# Shaping a nanobody interface against a bacterial DUF4258 protein

The target is a bacterial DUF4258 domain-containing protein.

Target sequence: MKTTKYFKATRIRPDRKIIKDEWIQYVVQHPEREQIQTDGRIKRWARIEEMEGRYLRVILLADGETIHNVFFDRGFKP

Starting nanobody, numbered sequentially along the chain: EVQLVESGGGLVQAGGSLRLSCAASGFTVSSSNMGWYRQAPGKQRVVVASIFKNGRTLYPDSVKGRFTISRDNAKNTVYLQMNSLKPEDTAVYYCAKAEAGEGAEAHWGQGTQVTVSS

The predicted pose of the binder on its target:
């Protein structure tokens, strides 16, 4: 799993350390929605059943492989 | 050396169409994510189309349904078909090769001007 320095630095925050790597990889491989940001980074969302169906957003670099950011997205509407 | 050369820009009436080409050398276009970006005067360069190594495409909502990115691996060329053009699409359009990983910079072409008149 390729990650940025920003991802590694934010991983230790209380709201981020609860996010399992297996959930991140699941969202990357099985997104329910995918969008491209203005800078070329890629957003993917999927529901995490272990978290009562909350949506996890994963942000990838333009290479579509390197994970930059992850968080539960309270505002996401399918 | 990675080189990207855009062509096909010009002046077109609103509602019209243009096809941009990006001739690549120094790498194989199917080995990288490729994109089209545009920059209007005084604004940031923003993505308008992306094509992944596996051939899947993504578009921002502002151009979805109007713009189509494609590639021809035999010619090592990436295309942007632009339909239903609007004056707000006026910009310099750049072809880009996405670099893998953090800290790698994208490779850019010199750009081709697209001007859409009312």
């Amino acid at each position: 799993m390729k990650t940025t320095k920003y991802f590694k630095a934010t991983r230790i925050r209380p709201d981020r350390k609860i996010i399992k790597d297996e959930w991140i990889q699941y969202v990357v491989q099985h997104p329910e929605r995918e969008q491209i940001q203005t800078d070329g980074r890629i957003k993917r969302w999927a529901r995490i059943e272990e978290m009562e169906g909350r949506y996890l957003r994963v942000i990838l670099l333009a290479d579509g492989e390197t994970i930059h950011n992850v968080f539960f997205d309270r505002g996401f509407k399918p | 050396e990675v080189q990207l050369v855009e062509s096909g820009g010009g002046l077109v009436q609103a509602g019209g169409s243009l096809r941009l080409s990006c001739a690549a050398s120094g790498f194989t276009v199917s080995s990288s994510n490729m994109g089209w970006y545009r920059q209007a005067p005084g604004k940031q360069r923003v993505v308008v189309a992306s094509i992944f190594k596996n051939g899947r495409t993504l578009y921002p909502d502002s151009v979805k349904g109007r713009f189509t990115i494609s590639r021809d691996n035999a010619k090592n060329t990436v295309y942007l078909q632009m339909n239903s053009l609007k004056p707000e699409d006026t910009a310099v359009y750049y072809c880009a090769k996405a670099e893998a990983g953090e800290g790698a910079e994208a490779h850019w072409g010199q750009g081709t001007q697209v001007t859409v008149s009312s």

All structures here are computed models, and the effects on binding are estimates that no experiment has tested.

## Step 1: E102P

Binder Glu102, in CDR3, lies against target Thr4 and Lys5 and hydrogen-bonds to the Lys5 backbone. Its replacement by proline is predicted to weaken binding, so the starting design remains the parent. Pro102 only grazes target Thr3, Thr4 and Thr66. Lys5 sits at the start of a helix, where exposed backbone amides often welcome a carboxylate, and proline probably suffers for lacking one.

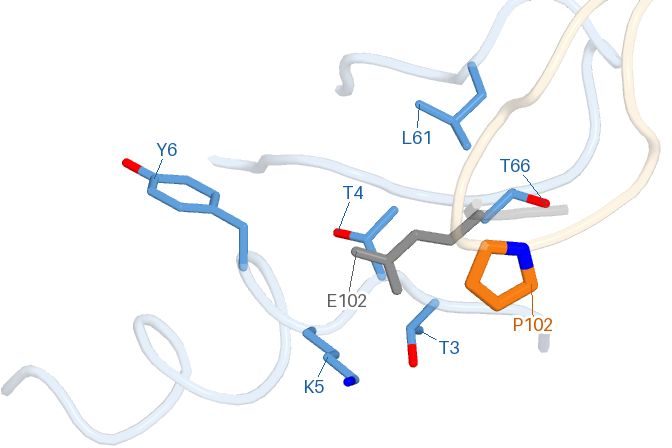
E102P, with the old side chain in gray, the new one in orange, and target residues including Thr4, Lys5 and Thr66 in blue. Dashes in these pictures mark polar contacts in a single prediction; the text counts only contacts that most of the models share.

## Step 2: F52L and A104G

In the binder, CDR2 Phe52 rests against target Glu34 and Ile42, while CDR3 Ala104 has no stable partner on the target. The double replacement outperforms the parent in silico, and both changes are carried forward. Leu52 lightly contacts target Glu34, Ile42 and Arg44, and Gly104 still makes no lasting contact. A smaller side chain at 52 or a more flexible CDR3 may help, but the contacts do not settle which.

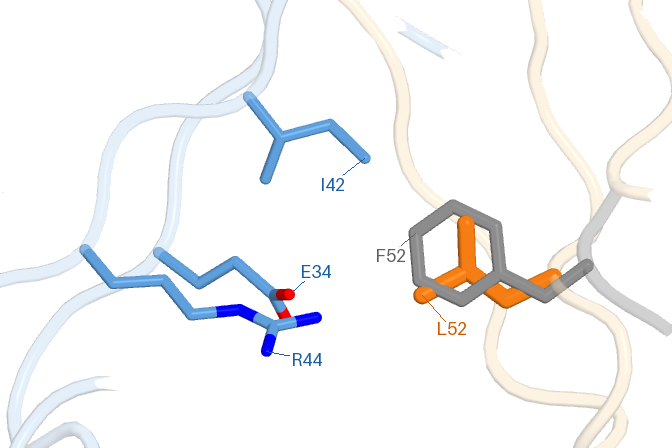
F52L beside target Glu34, Ile42 and Arg44.

## Step 3: N33L

Binder Asn33, in CDR1, hydrogen-bonds to the backbone of target Ala62 and Asp63 and leans on Asp63. Leucine here is predicted to be deleterious and is not kept. It touches both residues without those hydrogen bonds. Binder Pro60 gains contact with target Ile36, but binder Lys53 loses its salt bridge to Glu65, and binder Ala98 leaves Ala62. The bulky side chain may disturb how this target loop seats.

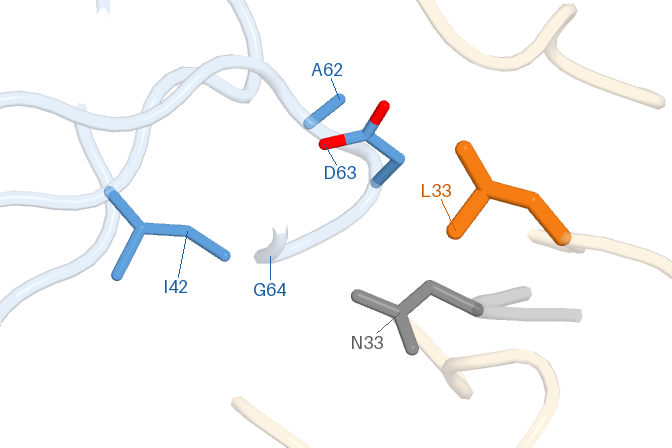
N33L with target Ile42, Ala62, Asp63 and Gly64.

## Step 4: L52I

Binder Leu52, in light contact with target Glu34, Ile42 and Arg44, becomes its isomer isoleucine. The result is a large predicted loss, and leucine stays. Ile52 retains only a faint contact with Ile42. Because size and hydrophobicity hardly change, shape is the likely cause: branching next to the backbone may fit poorly against these target strands.

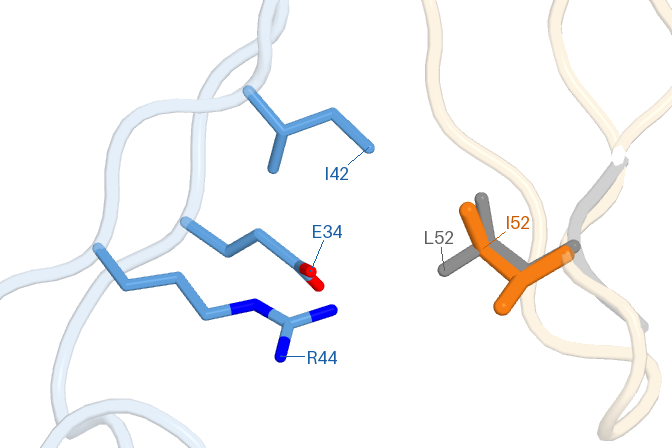
L52I near target Glu34, Ile42 and Arg44.

## Step 5: E99P and E102P

Two CDR3 glutamates become prolines. Binder Glu99 skims target Leu61, Ala62 and Asp63, while Glu102 holds target Thr4 and Lys5. The pair is expected to reduce affinity sharply, leaving the parent unchanged. The variant has no reliably modeled placement, so its contacts cannot be read. E102P was already unfavorable alone, and a second proline may further restrict the loop.

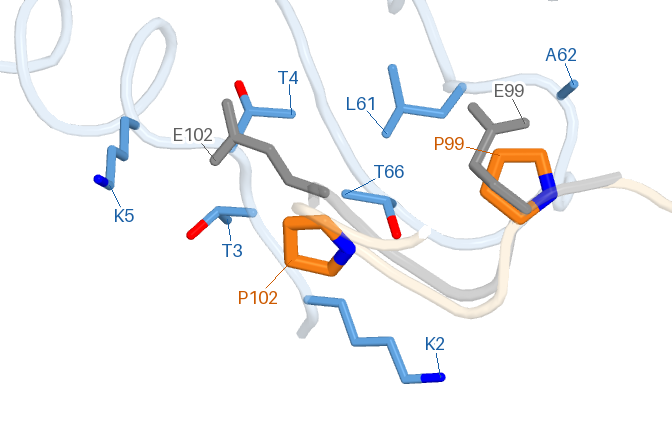
E99P and E102P with target residues including Thr4, Lys5, Leu61 and Ala62.

## Step 6: L52K and E102P

Lysine replaces binder Leu52, which brushes target Glu34, Ile42 and Arg44, and proline again replaces Glu102, the partner of target Thr4 and Lys5. This variant underperforms greatly in silico and is set aside. No trustworthy binding arrangement emerges. Beyond removing the Glu102 carboxylate, it would put a positive charge near hydrophobic Ile42 and positive Arg44, although the lysine's own cost is not isolated.

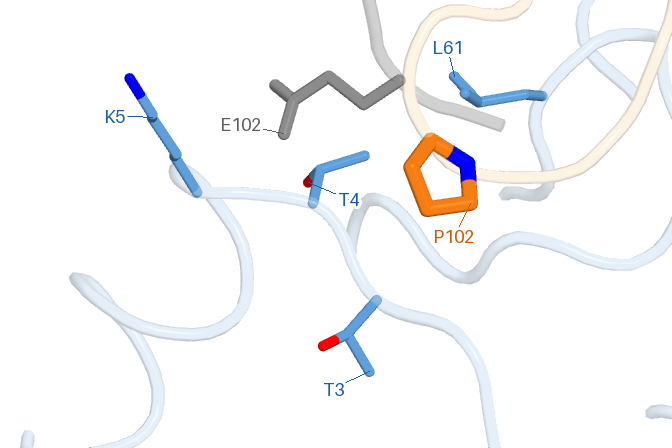
E102P, with the variant laid onto the parent's pose, near target Thr3, Thr4, Lys5 and Leu61.

## Step 7: R56L and G101A

Binder Arg56, in CDR2, forms a salt bridge with target Glu34 but also lies near the like charge of target Arg44. In CDR3, the Gly101 backbone hydrogen-bonds to target Asp63. Replacing both is predicted to weaken binding greatly, and neither change is kept. Leu56 is left just within reach of Glu34, and Ala101 of target Leu61. Losing the polar interactions probably outweighs any relief of repulsion, though either replacement could dominate.

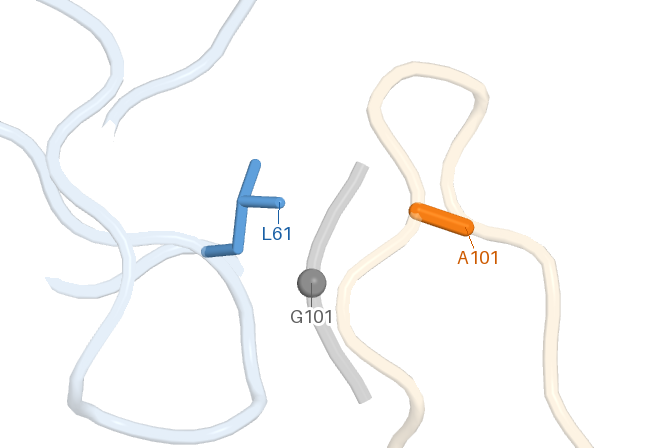
G101A beside target Leu61, with the parent laid onto the new pose.

## Step 8: A98G

Binder Ala98, in CDR3, sits against target Ala62, and glycine removes its methyl group. The replacement is predicted to be strongly deleterious, so alanine remains. The complex can no longer be modeled with confidence. The methyl may fill a small space against the target loop, and glycine may also loosen the base of CDR3.

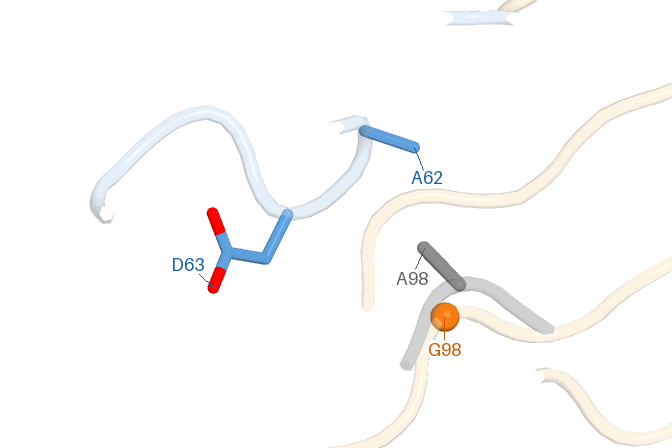
A98G, with the variant laid onto the parent's pose, beside target Ala62 and Asp63.

## Step 9: N33A

Binder Asn33, hydrogen-bonded to the backbone of target Ala62 and Asp63, now becomes alanine. This is expected to enhance affinity, and the variant becomes the parent. Ala33 still rests on Asp63 without the hydrogen bonds, and binder Leu52 now settles against target Ile42 and Gly64. Given the predicted loss with leucine at 33, a small side chain plausibly allows a closer fit that is worth more than those bonds.

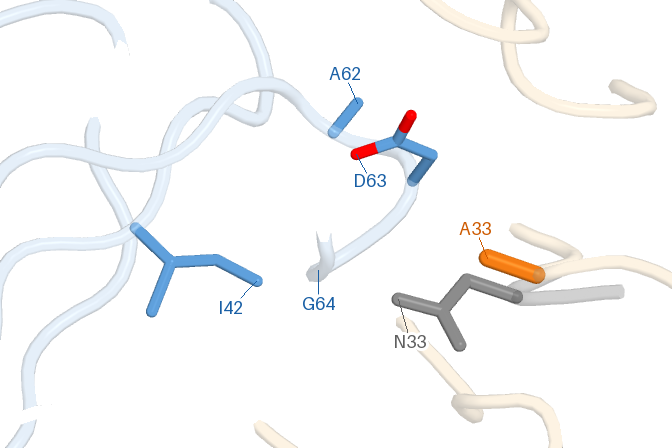
N33A among target Ile42, Ala62, Asp63 and Gly64.

## Step 10: E105P

Binder Glu105, in CDR3, makes no persistent target contact. Proline is predicted to be neutral, and the parent is retained. Pro105 also stays off the target, but nearby contacts shift. Binder Ala98 reaches target Asp63, while binder Gly101 loses its hydrogen bond to that residue. Binder Glu102 trades packing against target Lys5 for hydrogen bonds with target Tyr6 and Arg41. These changes may roughly cancel.

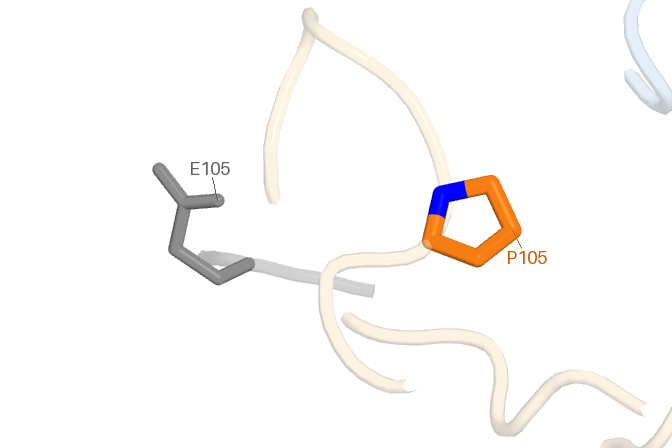
E105P, with the parent laid onto the new pose and no target residue close enough to draw.

## Step 11: S50D and A98L

Binder Ser50, in CDR2, grazes target Ile36, and binder Ala98 contacts target Ala62. Together the replacements give a predicted loss and are dropped. Asp50 and framework Pro60 now lie against Ile36, and Leu98 keeps the Ala62 contact, so the contacts alone do not explain the result. Placing a carboxylate against a hydrophobic side chain may be costly, or leucine may crowd the target loop.

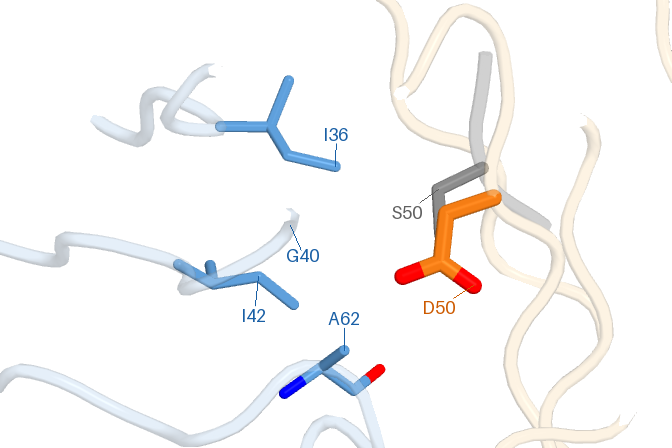
S50D with target Ile36, Gly40, Ile42 and Ala62.

## Step 12: A33N and L52Y

Binder Ala33, resting on target Asp63, reverts to asparagine, while Leu52, against target Ile42 and Gly64, becomes tyrosine. The combination is expected to reduce affinity greatly, so the parent stands. Asn33 hydrogen-bonds to the Asp63 backbone, Tyr52 contacts Ile42 but not Gly64, and binder Pro60 meets target Ile36. Undoing N33A probably accounts for part of the loss, and the aromatic ring may also obstruct a close fit.

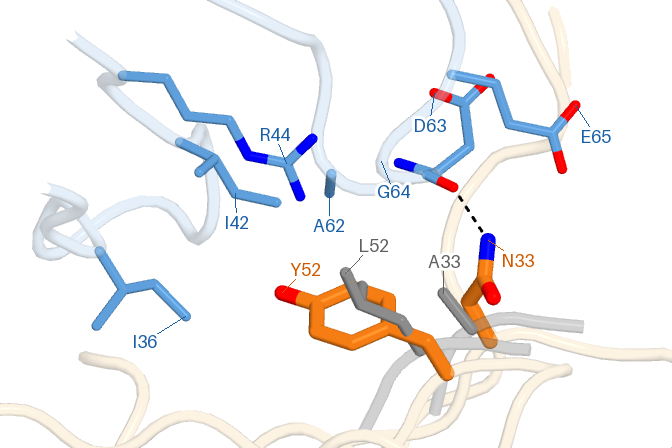
A33N and L52Y with target residues including Ile42, Asp63 and Gly64.

## Step 13: K53R and A106F

Binder Lys53, in CDR2, lies along target Glu65 and forms a salt bridge with it, whereas CDR3 Ala106 has no regular target contact. This pair is predicted to strengthen binding, and both replacements enter the parent. Arg53 preserves the Glu65 interactions, and Phe106 reaches target Ala62. Binder Ala98 adds contact with target Asp63 as Gly101 loses its hydrogen bond there, and binder Glu102 exchanges packing against target Lys5 for a salt bridge with Lys8. The ring may bury more of the target loop, and arginine may pair better with the carboxylate, but their contributions cannot be separated.

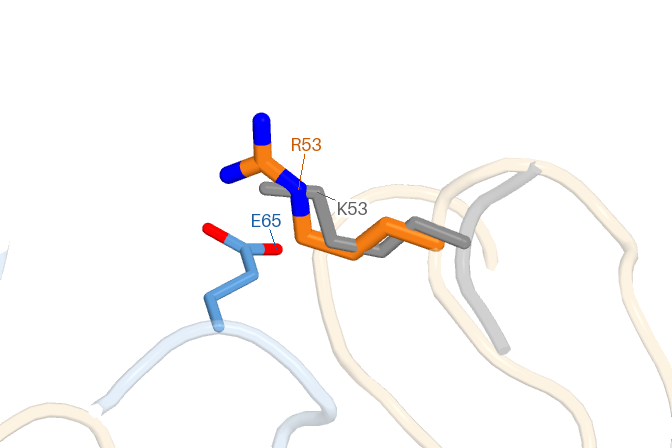
K53R beside target Glu65.

## Step 14: A33G and G101D

Binder Ala33 contacts target Asp63, while binder Gly101 now only skims target Leu61 and Thr66. The double replacement underperforms in silico and is discarded. Gly33 has no lasting target contact, and Asp101 merely brushes Leu61. Glycine may be too small at 33, or aspartate may be unfavorable near the acidic target loop or strain a turn suited to glycine.

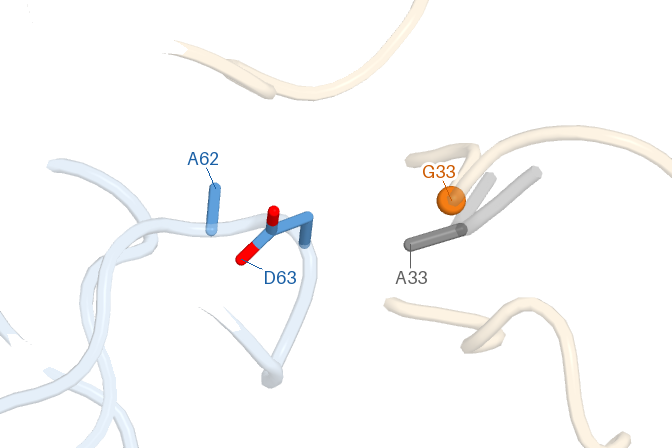
A33G near target Ala62 and Asp63.

## Step 15: L58V

Binder Leu58, in CDR2, spans target Glu34, Ile36 and Ile42. Valine leaves predicted affinity about the same and is not adopted. The shorter side chain keeps Glu34 and Ile36 but misses Ile42, while binder Glu102 regains packing against target Lys5 and loses its Lys8 salt bridge. Reaching Ile42 from this position appears dispensable.

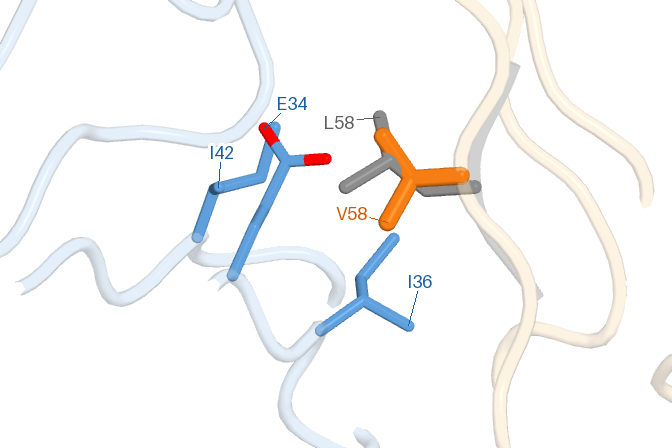
L58V against target Glu34, Ile36 and Ile42.

## Step 16: L58H

The same binder Leu58, lying across target Glu34, Ile36 and Ile42, becomes histidine. This replacement is predicted to be neutral, so leucine stays. His58 keeps those contacts and adds a hydrogen bond to Glu34, while binder Arg56 stops packing against that glutamate. The new bond may simply offset the lost contact.

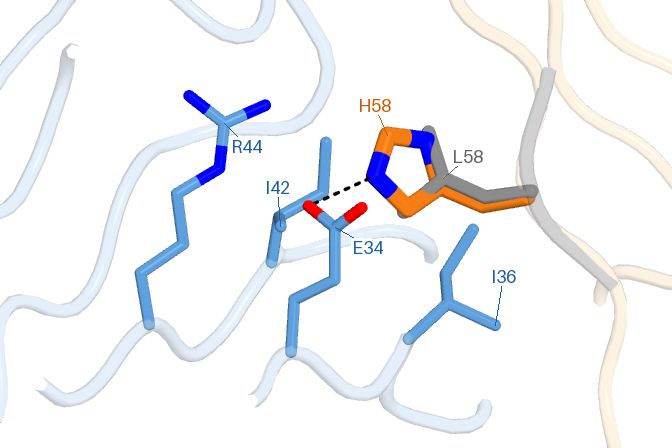
L58H with target Glu34, Ile36, Ile42 and Arg44.

## Step 17: E102D

Binder Glu102 touches target Thr4, hydrogen-bonds to the Lys5 backbone and forms a salt bridge with Lys8. Shortening it to aspartate brings no clear predicted change, and the parent is kept. Asp102 contacts Thr4 and Lys5 and preserves the hydrogen bond without the salt bridge, while binder Ala98 loses contact with target Ala62. Set against proline, this suggests that a carboxylate at the helix start matters more than reaching Lys8.

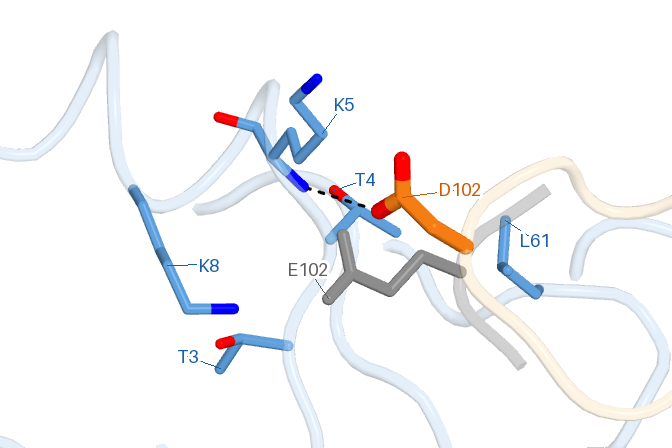
E102D near target residues including Thr4, Lys5 and Lys8.

## The resulting design and what the target favors

The best design is the parent from step 13, which carries N33A, F52L, K53R, A104G and A106F and far outperforms the starting nanobody in silico, with a confidently modeled interface.

Final sequence: EVQLVESGGGLVQAGGSLRLSCAASGFTVSSSAMGWYRQAPGKQRVVVASILRNGRTLYPDSVKGRFTISRDNAKNTVYLQMNSLKPEDTAVYYCAKAEAGEGGEFHWGQGTQVTVSS

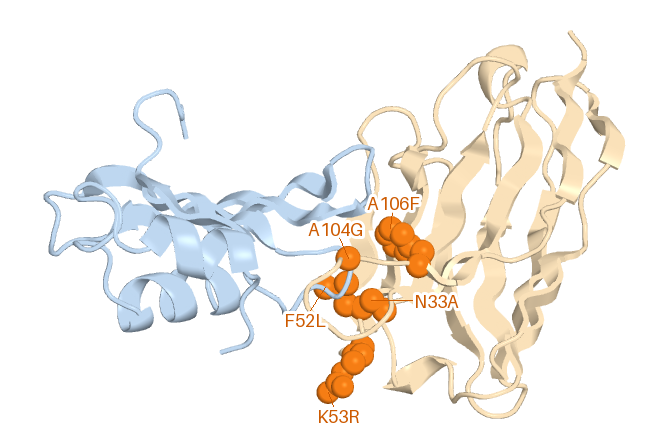
The whole final complex, with the target in pale blue, the binder in pale orange, and side chains that differ from the start as orange spheres.

Against the target loop from Ala62 to Glu65, the predictions favor alanine at binder positions 33 and 98, small but still able to pack. They also favor a positive Arg53 facing Glu65 and an aromatic Phe106 over Ala62, though these were tested only together.

On the target strands, the preferred design puts binder Leu52 against Ile42 and Arg56 against Glu34, while position 58 accepts leucine, valine or histidine. Framework Val46 and Val47, never varied, contact target Thr38, with Val47 adding a backbone hydrogen bond there and reaching Ile36 and Gly40. At the start of the target helix, the models favor an acidic binder residue at 102, either glutamate or aspartate.

The predictions argue against leucine at binder position 33, isoleucine at 52, glycine at 98 and proline at 102. With less certainty, because they appear only in pairs, they also disfavor glycine at 33, aspartate at 50, lysine or aromatic rings at 52, leucine at 56 or 98, and alanine or aspartate at 101. Overall, a close fit with the key charged interactions intact seems to count for more than extra hydrogen bonds.